# A minibinder against an alpha/beta hydrolase: design review

The starting design is a helical, 64-residue minibinder that lies against a largely hydrophobic helix of its target, an alpha/beta domain hydrolase. All structures here are computed models, and every binding outcome is a prediction drawn from them, with nothing measured.

Target sequence: MFIKVNNINLFYEVKGEGQPLIMVHGNSEDHSIFLEASEVLKEYYKVYLIDSRSHGQSEKVKELHYDDMANDVVAFIEELDLKDVVYFGFSDGGIIGLLTALKTDRISRLFPCGANLTPNGMSTKIKILIKLFYFFSRNDKMKLMLNEPNIKPESLKAINIPVTVIVGENDLVSSEETQQIVDNIPNAKLRKVSGGGHASYVVHKTVIADIILEESCKREE

Starting design: FFMMMTKLLEVLYKMDDDDGGEDVDDYAPEFSEFSDEDAENMMRMVRFFKDNPKKLRAFKKYYA

Predicted complex (target, then binder):
């Protein structure tokens, strides 16, 4: 399905019924990374799987900025008149989630997974790979990760909803920045995934569905 | 991104990094599970390292 927001066409899939759950993929991915998890989650939520601008089937733009991508999610929520939204975001989608929660009161629970606050929140080895790929591709998705986000930890104090910050035990995101996210959000908790890397428990997996259901108390009984 | 980088690293580690590289032309990786644009960009990186075995060796040493 397509929706026009902020003068661009975004692709999304929708499945299930009930409380809205928005899921946003990471850099250079699309909604398909959540197909397995969404088959579980559709039994509990009306699940919206969004392709961010310049990703998947969504319209390409010339310049990528996380703030514009967050504004797209806000406009998506407003255009569909969604309320009591649960948001899950992986990597870039986690960063977008933090920014979106600062822009709207329609999100009632937030799951930032593998999010960083600055480019220095990524390991040096990963930053070098991004720089190399950028050198050969001139891809704006790489440029985005090299220059953004630049989220001041104290700004997160304005997020007053329940937040479950998710990271892999062996994640590439700085444990210092993860702790800053947890420490600055009043109603935050940290969920570490045992044995998890950055993407290994998220992409085409169902583990994140179990985490969402446990933390949201959506299991039967 | 991380699935692309995992695949790219696998490819680069399999490539011959010797200056006298005898088998450089025998290895023909495919990136068909990725978009045409992403696959093309990954192939540019592969071709660069095929032409620069000293740089490939330095890269492998850093990521060892």
């Amino acid at each position: 399905m397509f929706i026009k927001v902020n003068n661009i066409n975004l692709f999304y899939e929708v499945k299930g019924e009930g409380q809205p759950l928005i899921m946003v993929h990471g850099n250079s991915e699309d909604h398909s990374i959540f197909l397995e998890a969404s088959e579980v989650l559709k039994e509990y939520y009306k699940v919206y799987l969004i392709d961010s601008r310049s990703h998947g089937q969504s319209e390409k733009v010339k310049e990528l900025h996380y703030d514009d991508m967050a504004n797209d999610v806000v406009a998506f929520i407003e255009e569909l008149d969604l309320k009591d939204v649960v948001y899950f975001g992986f990597s870039d989608g986690g960063i977008i989630g933090l920014l979106t929660a600062l822009k709207t009161d329609r999100i009632s629970r937030l799951f930032p997974c593998g999010a960083n606050l600055t480019p220095n929140g990524m390991s040096t080895k990963i930053k070098i790979l991004i720089k190399l790929f950028y050198f050969f591709s001139r891809n704006d998705k790489m440029k985005l990760m090299l220059n953004e986000p630049n989220i001041k930890p104290e700004s997160l104090k304005a997020i007053n909803i329940p937040v479950t910050v998710i990271v892999g035990e062996n994640d590439l995101v700085s444990s210092e920045e993860t702790q800053q996210i947890v420490d600055n959000i009043p109603n935050a908790k940290l969920r570490k995934v045992s044995g998890g890397g950055h993407a290994s428990y998220v992409v085409h997996k169902t583990v994140i569905a179990d985490i969402i259901l446990e933390e949201s108390c959506k299991r039967e009984e | 991104f991380f699935m692309m980088m995992t695949k790219l690293l696998e490819v680069l580690y399999k490539m011959d990094d010797d200056d006298g590289g005898e088998d450089v032309d025998d290895y023909a990786p495919e990136f068909s599970e990725f978009s045409d644009e992403d696959a093309e960009n990954m192939m540019r990186m592969v071709r660069f390292f095929k032409d620069n075995p000293k740089k490939l060796r330095a890269f492998k040493k850093y990521y060892a």

Binder helices 1, 3 and 4 meet the target helix between K125 and S137. Binder M4, M5, M42 and M45 gather around target F133, binder R44 and F48 meet target F136, and binder Y62 and Y63 rest against target K125. At the binder's N-terminus, F1 forms a backbone-to-backbone hydrogen bond with target N27 and touches target I130, M142 and M145.

Each candidate is made from, and compared with, the best design so far, called the template. Mutations always refer to the binder.

## Helix 3 and the C-terminus

M45F leaves predicted binding about unchanged. In helix 3, the phenylalanine touches target L132, F133 and F136, just as the methionine does. This hydrophobic patch appears to accept a ring without rewarding it, and the template keeps M45.

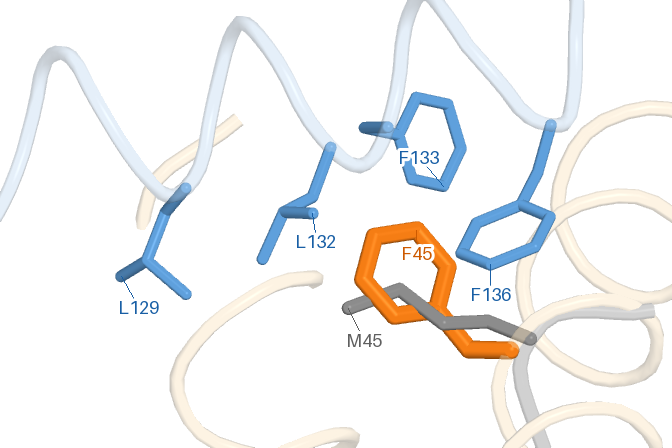
M45F beside target L129, L132, F133 and F136, with the old side chain in gray, the new one in orange and target residues in blue. In every panel, a dashed line is a polar contact in that particular model; only those that persist from model to model count as bonds in the text.

R44Y+Y62S is disfavored by the calculation. Position 44 stays against target F136, but serine at 62 gives up the ring's packing with target K125 and I128, instead bonding to K125 through its own backbone. Binder Y63 also loses its hydrogen bond to target K125 and its contact with L129. A loosened helix 4 is a plausible cause, though neither mutation is tested alone.

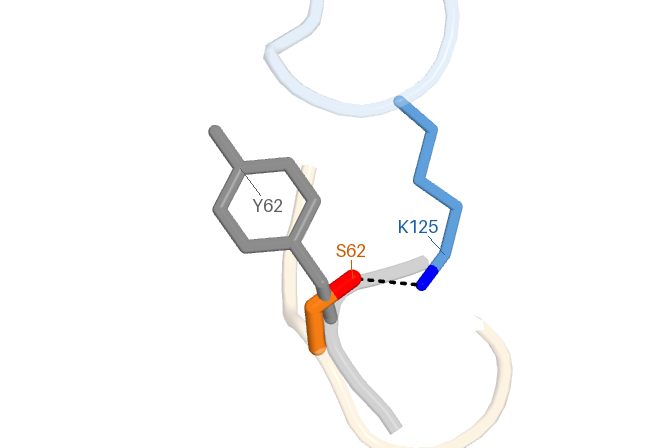
Y62S near target K125, with the old binder overlaid on the new pose.

A64Y makes no appreciable difference to the prediction. The terminal alanine only grazes target K125, and tyrosine finds no lasting partner, so the larger side chain seems to add little to the interface. A64 stays.

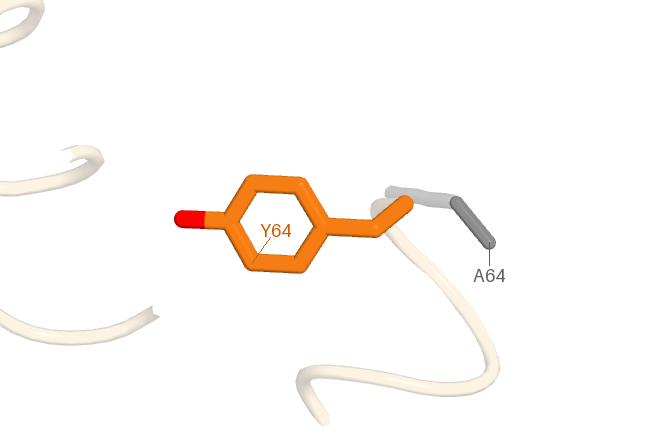
A64Y, with no target residue near enough to be drawn.

## The N-terminus and the periphery

F1Y brings a predicted loss. The backbone bond to target N27 and the contact with M142 survive, but the ring trades target I130 and M145 for S28 and F133. The added hydroxyl may be hard to accommodate in this mostly nonpolar site.

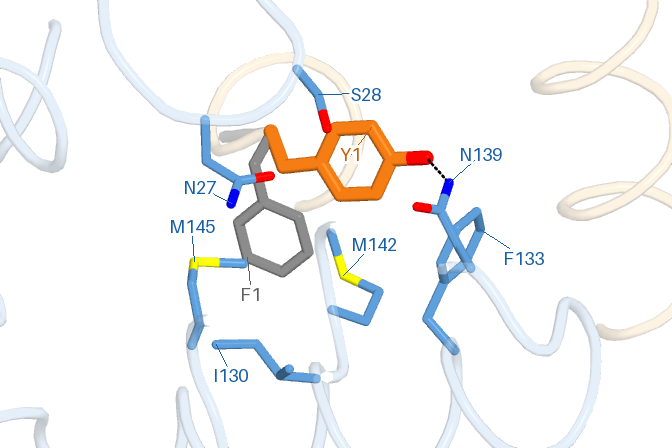
F1Y among target N27, S28, I130, F133, M142 and M145.

With R44F, the computed result is level with the template. Arginine lies against target F136, whereas phenylalanine only brushes it, so no close aromatic pairing develops. Target F133 gains contacts with binder F1 and L8 while losing binder N41. The template retains R44.

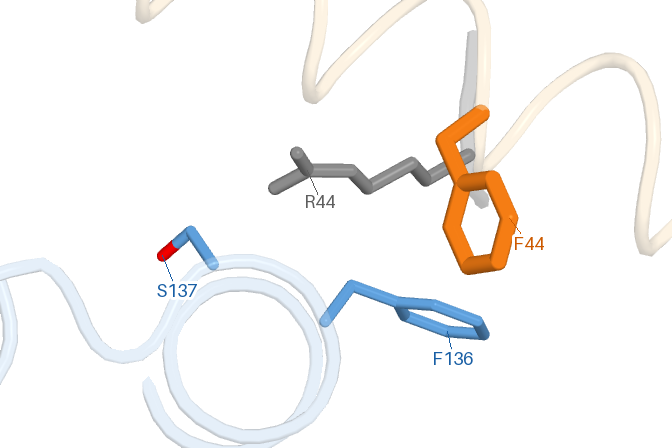
R44F beside target F136 and S137.

F1S is computed to be favorable and becomes the template. Serine still touches target N27 but loses the backbone bond and the contacts with target I130, M142 and M145. Meanwhile binder M5 reaches target I130, and binder F2 trades target L172 for M122. The contacts do not readily explain the gain, although a smaller residue may relieve crowding near M5.

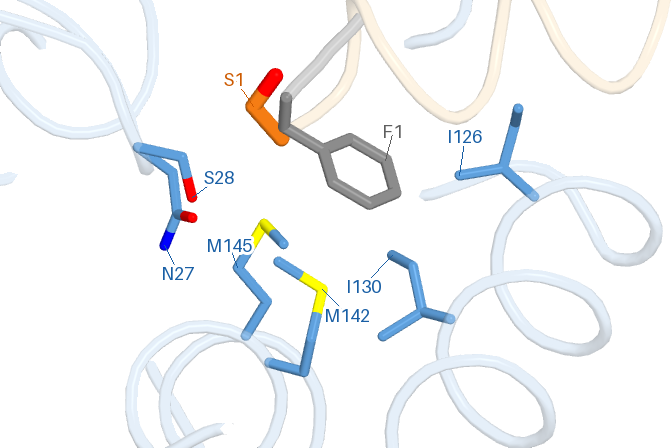
F1S with target N27, I130, M142 and M145 nearby.

D26Q yields a predicted gain and is carried forward. Neither residue at this helix 2 position holds a contact with the target. Elsewhere, binder L8 meets target F133 and binder F2 returns to target L172, while contacts around target K125 rearrange. Removing a negative charge might help the binder's fold or overall electrostatics, but the contacts leave the cause open.

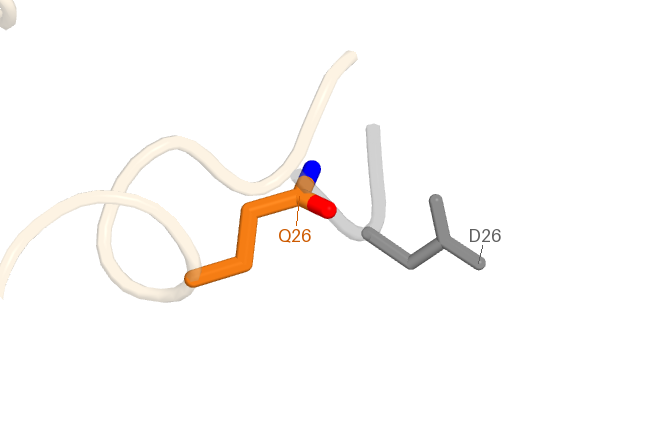
D26Q, with the old binder overlaid on the new pose and no target residue close enough to show.

## Helices 1 and 3 around target F133

F2N+L8I comes out about even in the calculation. Asparagine keeps target H198 but loses L172 and A199, and position 8 moves from target F133 to L129. The pose shifts, with binder Y62 leaving the target and binder Y13 bonding to target K125. New contacts may offset the lost ones, and the template stands.

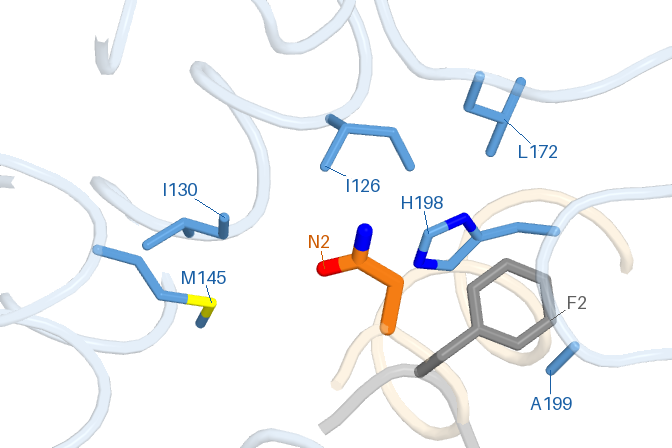
F2N near target I126, L172, H198 and A199.

M4Q+M45S produces a large predicted loss. In the template both methionines touch target F133, and M45 also covers target L132 and F136. The candidate cannot be placed reliably on the target, so its contacts are unknown. Polar replacements probably leave this hydrophobic patch poorly covered, but their individual shares cannot be separated.

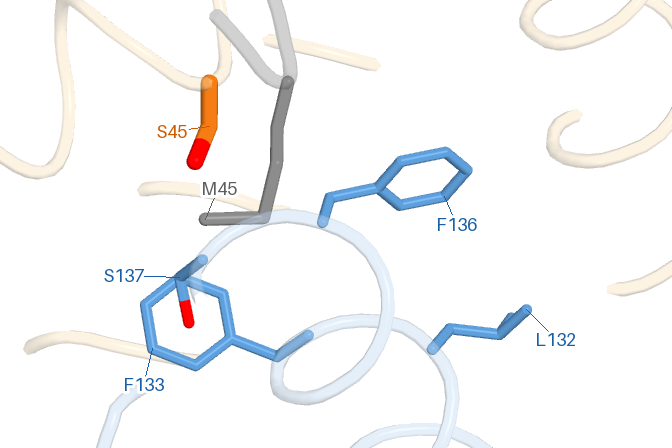
M45S with target L132, F133, F136 and S137.

S1F is computed to be roughly neutral, so S1 stays. Both residues form the backbone bond with target N27 here, and the ring adds target L129, I130, F133, M142 and M145. However, binder M5 loses target I130 and binder L8 loses target F133. The ring seems to gain surface partly at its neighbors' expense.

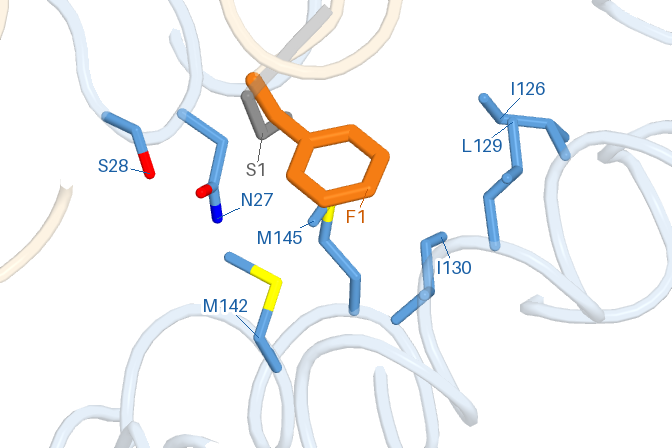
S1F among target N27, L129, I130, M142 and M145.

S1F+M5A is favored by the calculation, and both mutations enter the template. F1 makes the same contacts as in the preceding candidate. Position 5 goes from packing against target L129, I130 and F133 to just skimming L129 and F133. Since S1F alone is neutral, M5A makes the difference when F1 is present. The two large side chains may compete for the same surface, which would also fit the earlier gain from F1S.

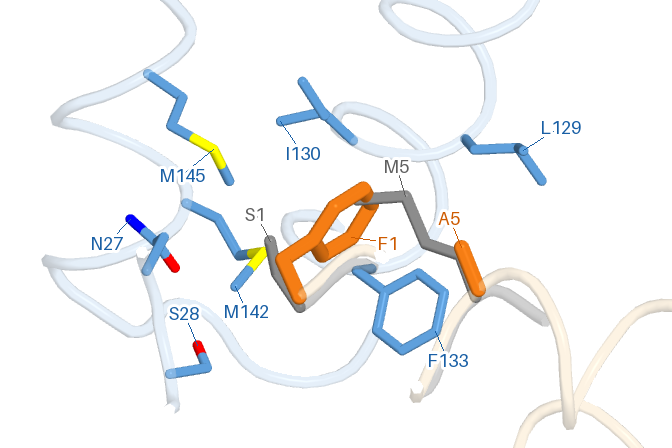
S1F+M5A with target N27, L129, I130, F133, M142 and M145.

For F1I+M45L, the predicted loss is large. Isoleucine keeps the bond to target N27 but no longer reaches target L129 or I130. Leucine retains the partners of M45, though binder M42 loses target F133. Branched side chains may fit these sites poorly despite being hydrophobic, and either mutation could be responsible.

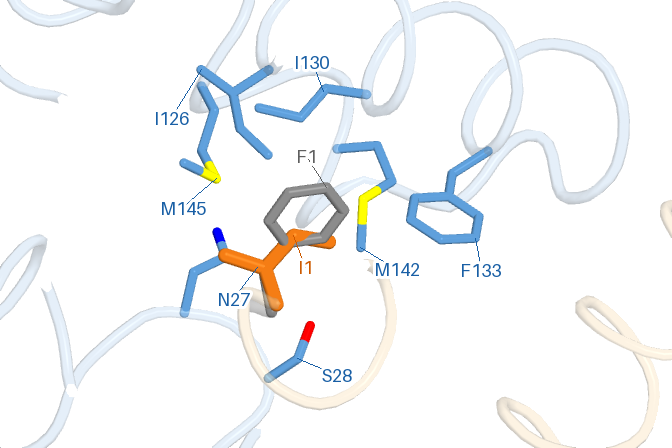
F1I beside target N27, I130, F133, M142 and M145.

M45Y is strongly disfavored by the calculation. Methionine's contacts with target L132, F133 and F136 give way to a model too uncertain to interpret. Because phenylalanine is tolerated here, albeit on an earlier template, the cost of burying a hydroxyl is a likelier explanation than the ring itself.

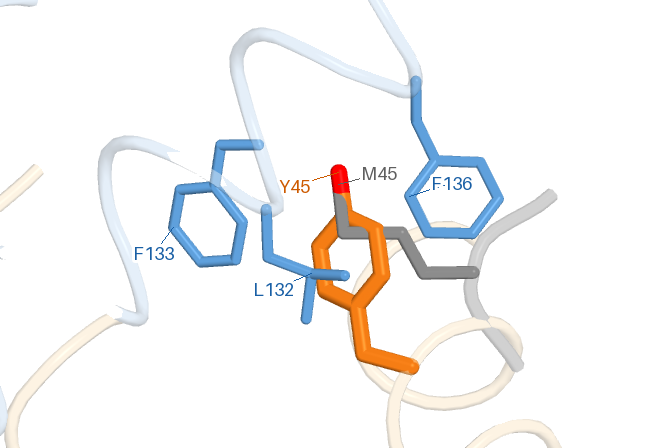
M45Y with target L132, F133 and F136.

## The ends of the target helix and the margins of helix 1

F1Y+F48Y is computed to be unfavorable. Y1 keeps most of the phenylalanine's contacts and gains a hydrogen bond to the backbone of target I130, but loses target L129. Position 48 stays against target F136. The result agrees with the earlier F1Y candidate and suggests that the new bond does not repay stripping water from the hydroxyl, although F48Y may contribute.

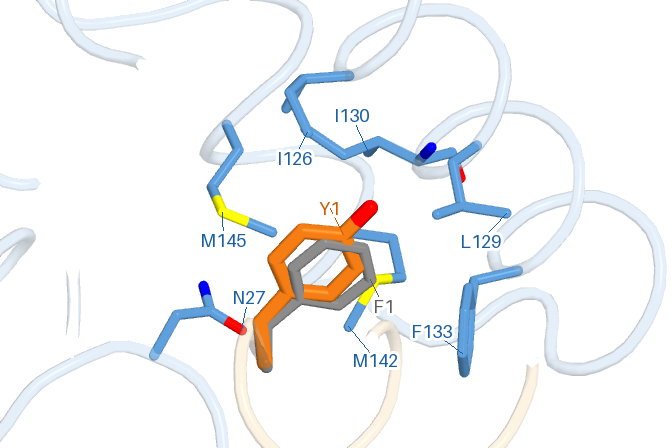
F1Y near target N27, L129, I130, F133, M142 and M145.

Y13F has essentially no predicted effect and is not adopted. Neither ring engages the target steadily from this helix 1 position, so the hydroxyl appears dispensable in this template.

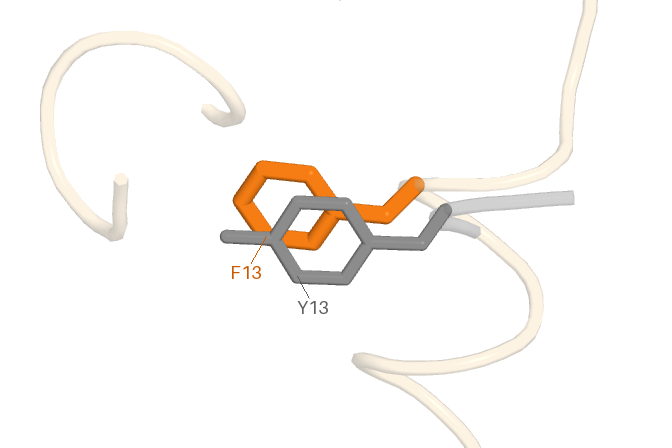
Y13F, with no target residue within drawing range.

M45V+Y63L is computed to be highly unfavorable. The shorter valine keeps target L132 and F136 but misses F133, which binder L8 also leaves. Leucine at 63 exchanges target L129 for T124 and loses the tyrosine's hydrogen bond to the backbone of target K125, though its own backbone bonds to that residue. Thinner coverage of F133, the altered helix 4 contacts or both could explain the loss.

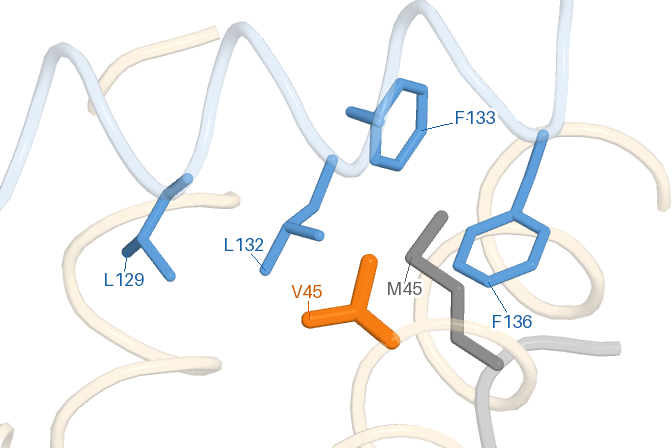
M45V beside target L129, L132, F133 and F136.

T6R registers as neither a predicted gain nor a loss. Threonine has no persistent target partner, and the longer, charged arginine finds none either. T6 remains.

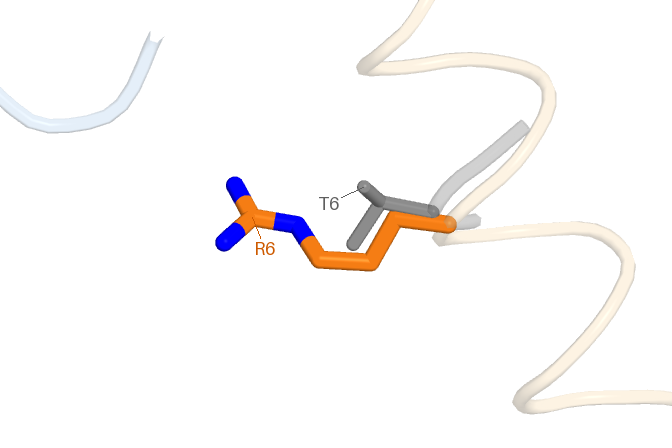
T6R, with no target residue close enough to appear.

## The whole interface

The best design overall is the S1F+M5A candidate, which also carries D26Q. With F1 restored, it differs from the start only by M5A+D26Q. Its predicted gain over the start is large, and its interface is modeled with confidence.

Final design: FFMMATKLLEVLYKMDDDDGGEDVDQYAPEFSEFSDEDAENMMRMVRFFKDNPKKLRAFKKYYA

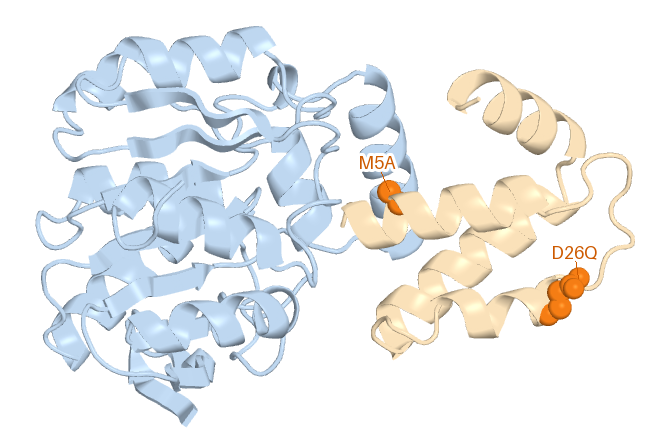
The final complex, with the target in pale blue, the binder in pale orange and side chains that differ from the start as orange spheres.

The predictions favor nonpolar coverage of target L129, L132, F133 and F136. Binder M45 sits at the center, with M4, L8 and M42 helping to cover target F133, R44 and F48 covering target F136, and L9, F49 and F59 meeting target L129 or L132. Position 45 suits methionine, or phenylalanine in the starting background. Tyrosine there is strongly disfavored, as are the paired mutations containing serine, leucine or valine.

At the binder's N-terminus, the calculation prefers F1, bonded through its backbone to target N27, together with a small alanine at position 5. Tyrosine at position 1 is best avoided. It also favors glutamine over aspartate at binder position 26, away from the interface. Binder Y62 and Y63 are worth keeping for their packing and hydrogen bonds around target K125, although the evidence comes only from paired mutations. The substitutions tried at binder positions 6, 13 and 64 offer no predicted benefit.